# Editing a helical minibinder against a Rheinheimera DUF3630 protein

The target was a DUF3630 family protein from Rheinheimera, or possibly one domain of it. Its binding site comprised a strand surface and adjoining loops, faced by the two helices of a 63-residue minibinder.

Target sequence: MSQPLQVTAFHVSTVYVNSGHVKKALAEQIPERLLLTPRVPATFADPFEPLKAWLQNINEFSQIQPEQGADWIQIRFYFQTQPFCLHYEHYSDCYWIDADSQASLVLLSQLAGFIASIEHNHRLSQP

Starting binder: SEELERRLNEAFEEFFDLDAESRRVRREPDAGSPANMRRQAELKMMIIKVGKEIKELKKMLAQ

Predicted starting complex, target first:
């Protein structure tokens, strides 16, 4: 019994933009946003469905509101009752998550750890 | 290479600054005005330019 190939194979590989990082290595490295790296190079002209499916398969994410334009994708969702937005931009081929509120910003490190944990568990769940 | 990684990080910083500004401009009360539309177009062009640089730097680092 082979499982279909995962269409939502994205995982966190970088957890913050490094701007201003140097000024205070005082121990708290609070991410400003999360960068996501697809496990397989993007082969879709439009990764909208894979991104949507990835979010929809995560029970801890709710109120998923997908939106797209000609060269971007923005999918809003909630994690621990706080709003976030998953972004894709075509010209850079970049995926990232922004916090949509100050309370969401405080949760970014927890979200990064959660995403890392589901990616690890996903890999281990292959019988 | 350290130099390519530094350039990529700088490009990411500029890209995300432009993206945030673009989203802010689109949400302003005058979003439909000619001046606002010109600003949106300018930001879009800058975002495309920096985005292409990011994509190229990512390719160079993957070699």
């Amino acid at each position: 019994m082979s499982q279909p190939l995962q269409v939502t194979a994205f995982h966190v590989s970088t957890v913050y933009v490094n701007s201003g990082h140097v000024k205070k290595a005082l121990a708290e490295q609070i991410p400003e946003r999360l960068l996501l790296t697809p496990r397989v190079p993007a082969t879709f002209a439009d990764p909208f469905e894979p991104l949507k499916a990835w979010l929809q398969n995560i029970n801890e994410f709710s109120q998923i509101q997908p939106e797209q334009g000609a060269d971007w994708i923005q999918i809003r969702f909630y994690f621990q009752t706080q709003p976030f937005c998953l972004h894709y931009e075509h010209y850079s081929d970049c995926y990232w998550i922004d916090a949509d509120s100050q309370a969401s910003l405080v949760l970014l490190s927890q979200l990064a750890g959660f995403i890392a944990s589901i990616e690890h568990n996903h890999r281990l769940s292959q019988p | 290479s350290e130099e390519l990684e530094r350039r990529l990080n700088e490009a990411f910083e500029e890209f995300f600054d432009l993206d945030a500004e673009s989203r802010r401009v689109r949400r302003e009360p005058d979003a439909g005005s000619p001046a606002n539309m010109r600003r949106q177009a300018e930001l879009k062009m800058m975002i495309i330019k920096v985005g292409k640089e990011i994509k190229e730097l990512k390719k160079m680092l993957a070699q």

Nothing was measured experimentally; all structures and binding outcomes were computational predictions. Each variant was built on and compared with the parent, the best design up to that point.

## p.Phe12Leu + p.Phe15Leu

In this variant, predicted recognition of the target was better. On helix 1, Leu12 only grazed the target's Leu35 and Cys94, where Phe12 had packed. Leu15 kept target Glu89 and Trp96 but exchanged Ser92 for Cys94. Binder Asp19 gained a hydrogen bond to target His87, suggesting that the smaller side chains let the helix settle differently. Both edits were carried forward.

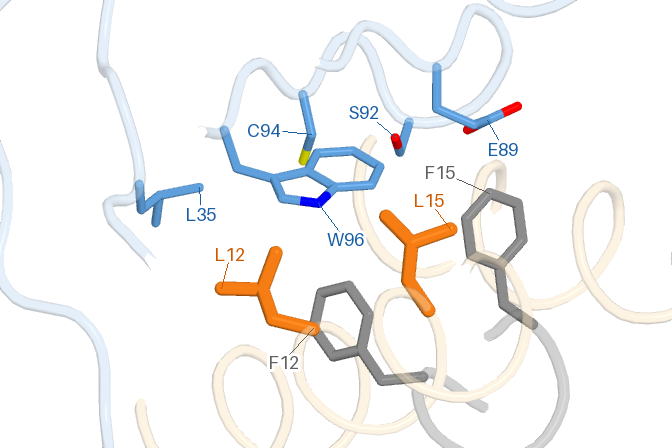
The p.Phe12Leu + p.Phe15Leu edits near target Leu35, Cys94 and Trp96, with old side chains gray, new ones orange and target residues blue. Each close-up shows one of several predicted models, with close polar atoms joined by dashes; some don't hold up in repeat predictions, and the text doesn't count them.

## p.Phe16Asp + p.Arg23Tyr

Predicted affinity fell sharply, and no reliable bound arrangement emerged. On helix 1, Phe16 had rested against the target's Arg33 and Trp96, while Arg23 formed salt bridges with target Asp98 and Asp100. Losing either the hydrophobic ring or the positive charge could have been responsible.

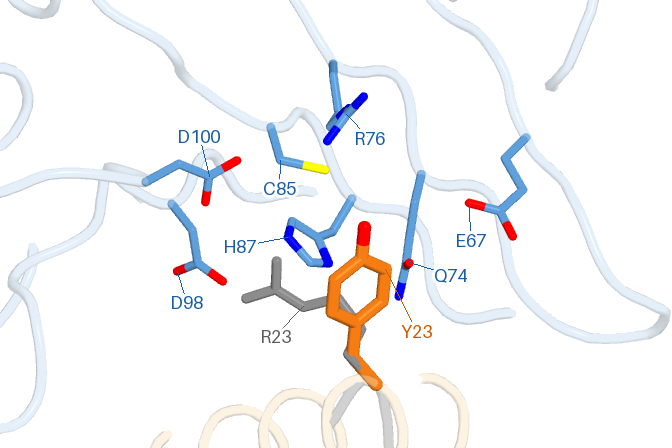
The p.Arg23Tyr edit, superimposed on the parent's pose, near target Gln74, His87, Asp98 and Asp100.

## p.Arg26Thr + p.Lys52Met

Modelled binding went down. Arg26, on helix 1, had lain against the target's Trp72 and hydrogen-bonded to its Gln74; the short threonine held neither. On helix 2, Met52 only brushed target Tyr91, where lysine had packed. Either loss could have mattered.

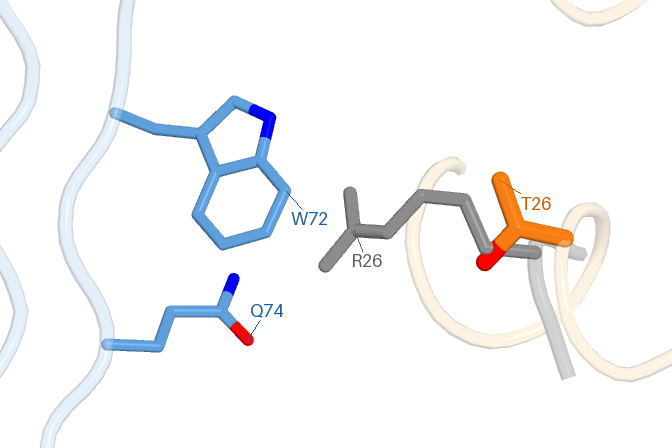
The p.Arg26Thr edit beside target Trp72 and Gln74.

## p.Glu13Ser + p.Arg27Tyr

This binder roughly matched the parent in predicted binding. Helix 1 position 13 stayed peripheral, and Tyr27 replaced a salt bridge to the target's Glu67 with a hydrogen bond. Binder Asp17 gained a salt bridge to target Arg33, perhaps compensating. Neither edit was kept.

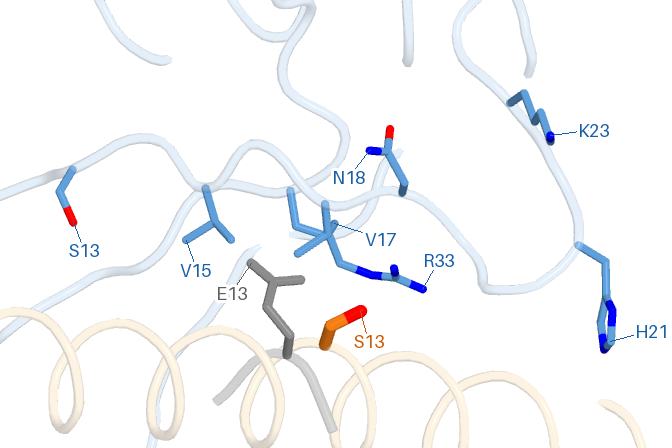
The p.Glu13Ser edit near target Val15, Val17 and Asn18.

## p.Phe16Gln

Computed affinity was far lower than the parent's, with no dependable binding pose. This single edit isolated the importance of Phe16. A flexible, polar glutamine presumably could not replace the ring's packing against the target's Trp96 and Arg33.

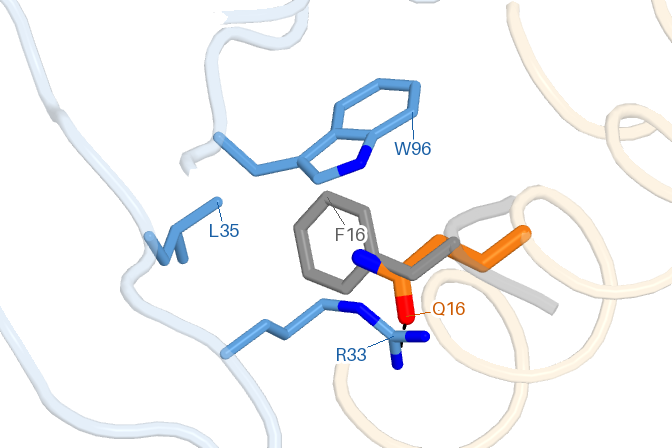
The p.Phe16Gln edit beside target Arg33, Leu35 and Trp96.

## p.Asp19Tyr

With this edit, predicted recognition improved. Asp19, on helix 1, had contacted the target's His87 and Trp96 but sat near the like-charged Asp98. Tyrosine kept the His87 hydrogen bond, added one to target Gln74, and packed against both residues, Glu89 and Trp96. Removing repulsion while covering more of the strands probably explained the gain. This variant became the parent.

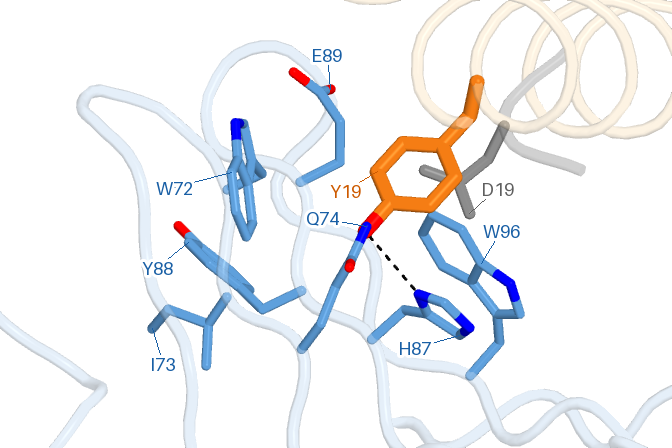
The p.Asp19Tyr edit among target Gln74, His87, Glu89 and Trp96.

## p.Tyr19Leu + p.Gly51Ile

Predicted affinity dropped steeply, leaving no credible pose. Leucine could not reproduce the hydrogen bonds from Tyr19 to the target's Gln74 and His87. Gly51, on helix 2, lay just beside target Tyr91 and Ser92, where a branched isoleucine may have caused crowding. The two effects could not be separated.

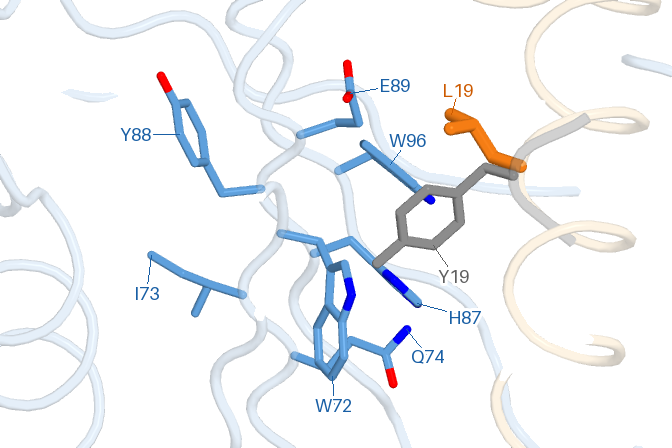
The p.Tyr19Leu edit near target Gln74, His87, Glu89 and Trp96.

## p.Leu15Gly + p.Lys44Tyr

Modelled binding went down markedly. Gly15 lost the leucine's packing against the target's Glu89, Ser92 and Cys94. On helix 2, Tyr44 still reached target Asp71 and Tyr91, with a hydrogen bond replacing the salt bridge. Glycine, which leaves a gap and destabilizes helices, was the likelier cause.

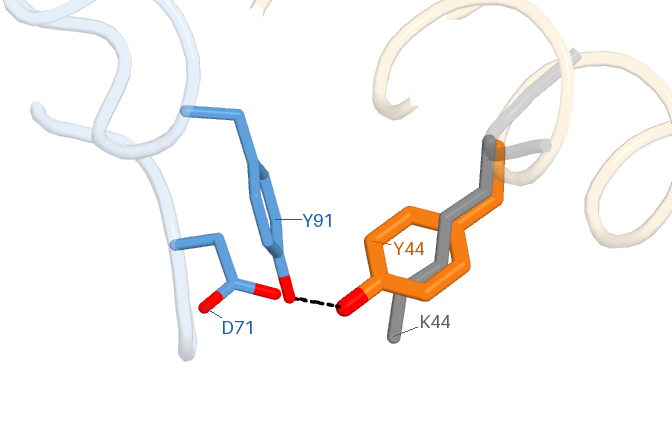
The p.Lys44Tyr edit beside target Asp71 and Tyr91.

## p.Leu15Tyr + p.Arg27Leu

This binder was predicted to underperform the parent. Tyr15 hydrogen-bonded to the target's Glu89 and Ser92 but lost Cys94, while binder Tyr19 lost its hydrogen bond to target Gln74. The larger ring may have disturbed its neighbour, although Leu27 also gave up the salt bridge to target Glu67.

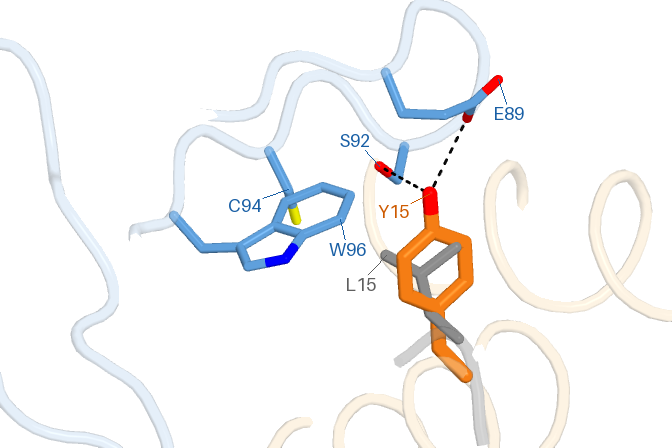
The p.Leu15Tyr edit among target Glu89, Ser92, Cys94 and Trp96.

## p.Phe16Leu + p.Asp17Glu

Computed affinity was lower than the parent's. Leu16 still packed against the target's Arg33 and Trp96, and neither acid at binder position 17 made a lasting contact. The contacts therefore left the decline unexplained, though leucine may have fitted less closely than a flat ring.

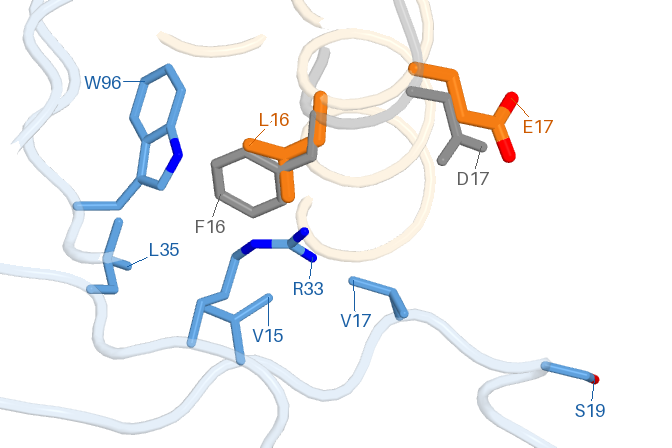
The p.Phe16Leu + p.Asp17Glu edits near target Arg33, Leu35 and Trp96.

## p.Tyr19Pro + p.Lys58Val

Predicted recognition was poorer in this variant, and the binder shifted on the target. Proline, a helix breaker, retained only target Glu89 among the tyrosine's partners. On helix 2, Val58 could not make the lysine's hydrogen bonds to the backbone of target Ser92 and Asp93. Both losses plausibly contributed.

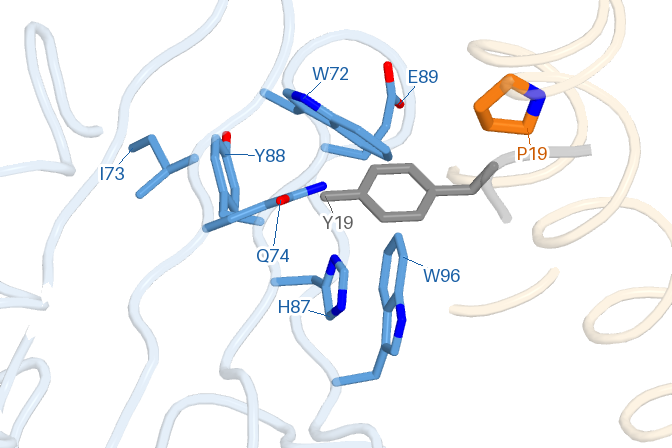
The p.Tyr19Pro edit near target Gln74, His87, Glu89 and Trp96.

## p.Leu15Glu + p.Phe16Leu

Predicted affinity fell heavily, and no convincing pose remained. Leu16 had preserved a pose in an earlier variant, so Glu15 was the stronger suspect. It probably put a negative charge against the target's Glu89, where leucine had provided nonpolar packing.

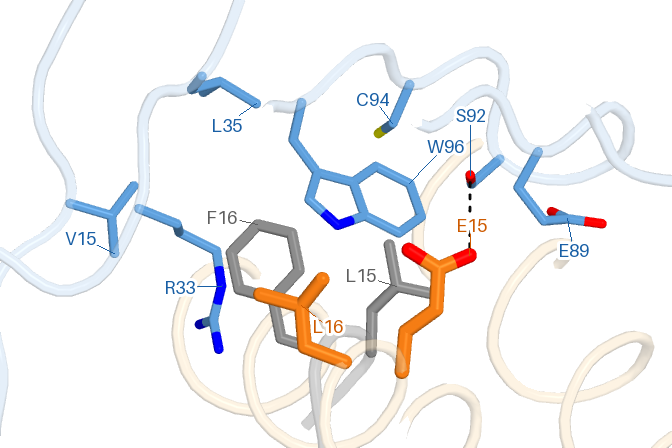
The p.Leu15Glu + p.Phe16Leu edits near target Arg33, Glu89, Cys94 and Trp96.

## p.Glu28Met

Modelled binding stayed about level. Position 28 lay in the binder's loop, where neither side chain steadily touched the target. The edit was not kept.

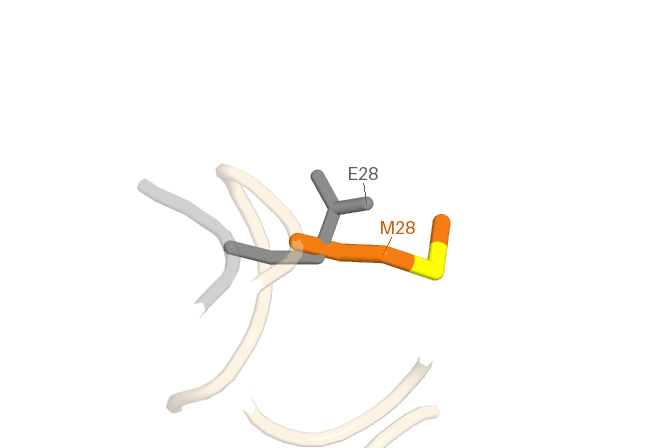
The p.Glu28Met edit, with no target residue close enough to draw.

## p.Ile47Leu + p.Lys49Glu

This binder was predicted to outbind the parent. On helix 2, Leu47 only skimmed the target's Glu89 and Tyr91, whereas isoleucine had packed against Glu89, and position 49 made no stable contact before or after. Binder Lys44 lost its salt bridge to target Asp71. The contacts did not explain the gain, though leucine's greater helix preference may have helped. Both edits were carried forward.

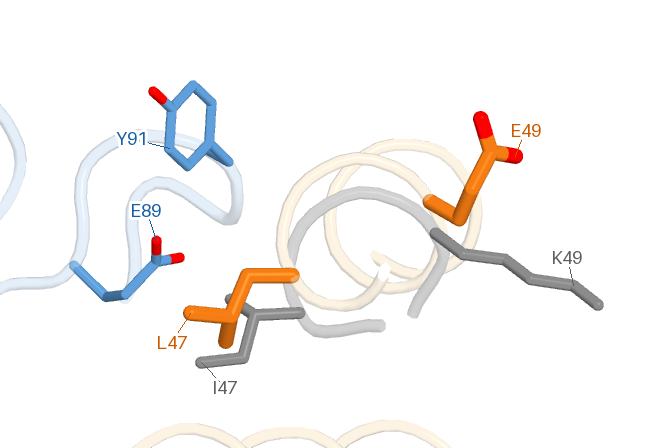
The p.Ile47Leu + p.Lys49Glu edits, shown with target Glu89 and Tyr91.

## p.Glu2Ala + p.Glu28Met

Computed affinity was similar to the parent's. Neither position, at the start of helix 1 or in the loop, engaged the target. Binder Lys55 lost a hydrogen bond to the backbone of target Tyr91 without evident cost. The parent was retained.

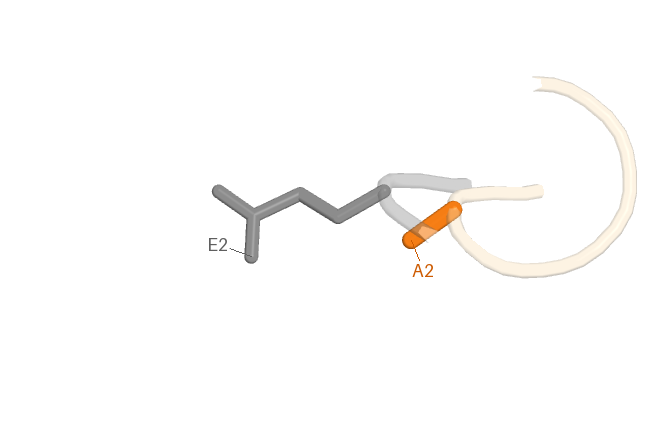
The p.Glu2Ala edit, with no target residue near enough to show.

## p.Leu15Ile + p.Leu47Arg

Predicted recognition remained essentially intact. Ile15 kept the target's Glu89 and Ser92 but lost Cys94. Arg47 formed salt bridges with target Asp71 and Glu89 and packed against Tyr91. The edits may have offset each other, or each may have mattered little. Neither was kept.

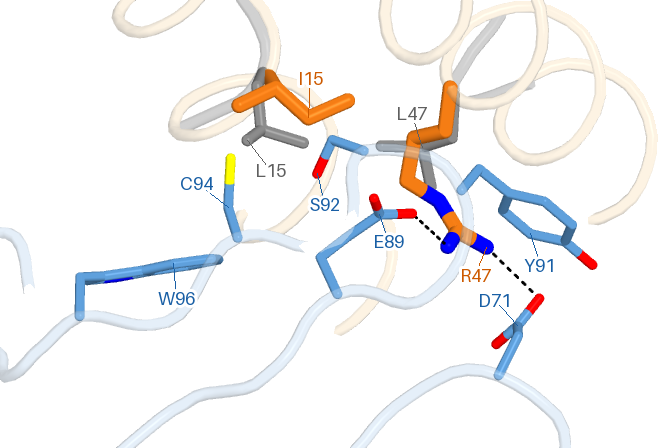
The p.Leu15Ile + p.Leu47Arg edits near target Asp71, Glu89, Tyr91 and Cys94.

## The final design and the target's preferences

The best design carried p.Phe12Leu + p.Phe15Leu + p.Asp19Tyr + p.Ile47Leu + p.Lys49Glu. It was predicted to bind far better than the starting binder, with a confidently modelled interface.

Final binder: SEELERRLNEALEELFDLYAESRRVRREPDAGSPANMRRQAELKMMLIEVGKEIKELKKMLAQ

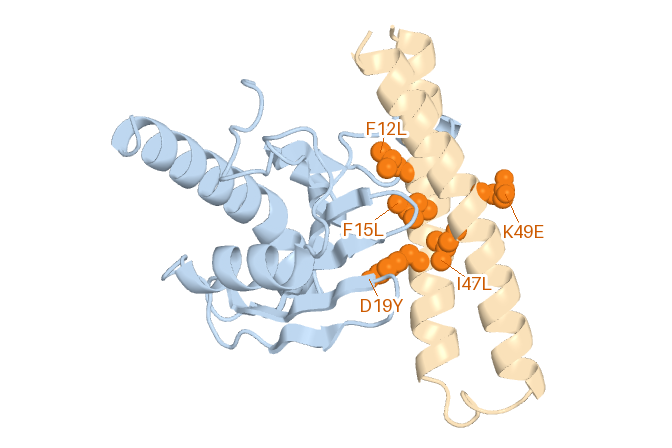
The final complex, with the target pale blue, the binder pale orange and side chains differing from the start as orange spheres.

The predictions favored three anchors on helix 1. Position 15 suited a medium aliphatic side chain against the target's Glu89, Ser92 and Cys94. Position 16 favored phenylalanine against target Val15, Arg33 and Trp96. Position 19 favored tyrosine, combining broad packing with hydrogen bonds to target Gln74 and His87.

Long side chains supported these anchors. Binder Arg23 and Arg26 reached the target's Gln74 and Trp72, respectively. On helix 2, Lys44, Ile48, Ile54 and Lys55 lined the target's Tyr91 to Cys94 segment. Leu12 and the Leu47 and Glu49 pair were favored, although none was tested alone.

The predictions argued most directly against a polar residue at binder position 16. Paired edits also cautioned against glycine, glutamate or tyrosine at 15, leucine or proline at 19, shortening Arg26, and bulk at 51.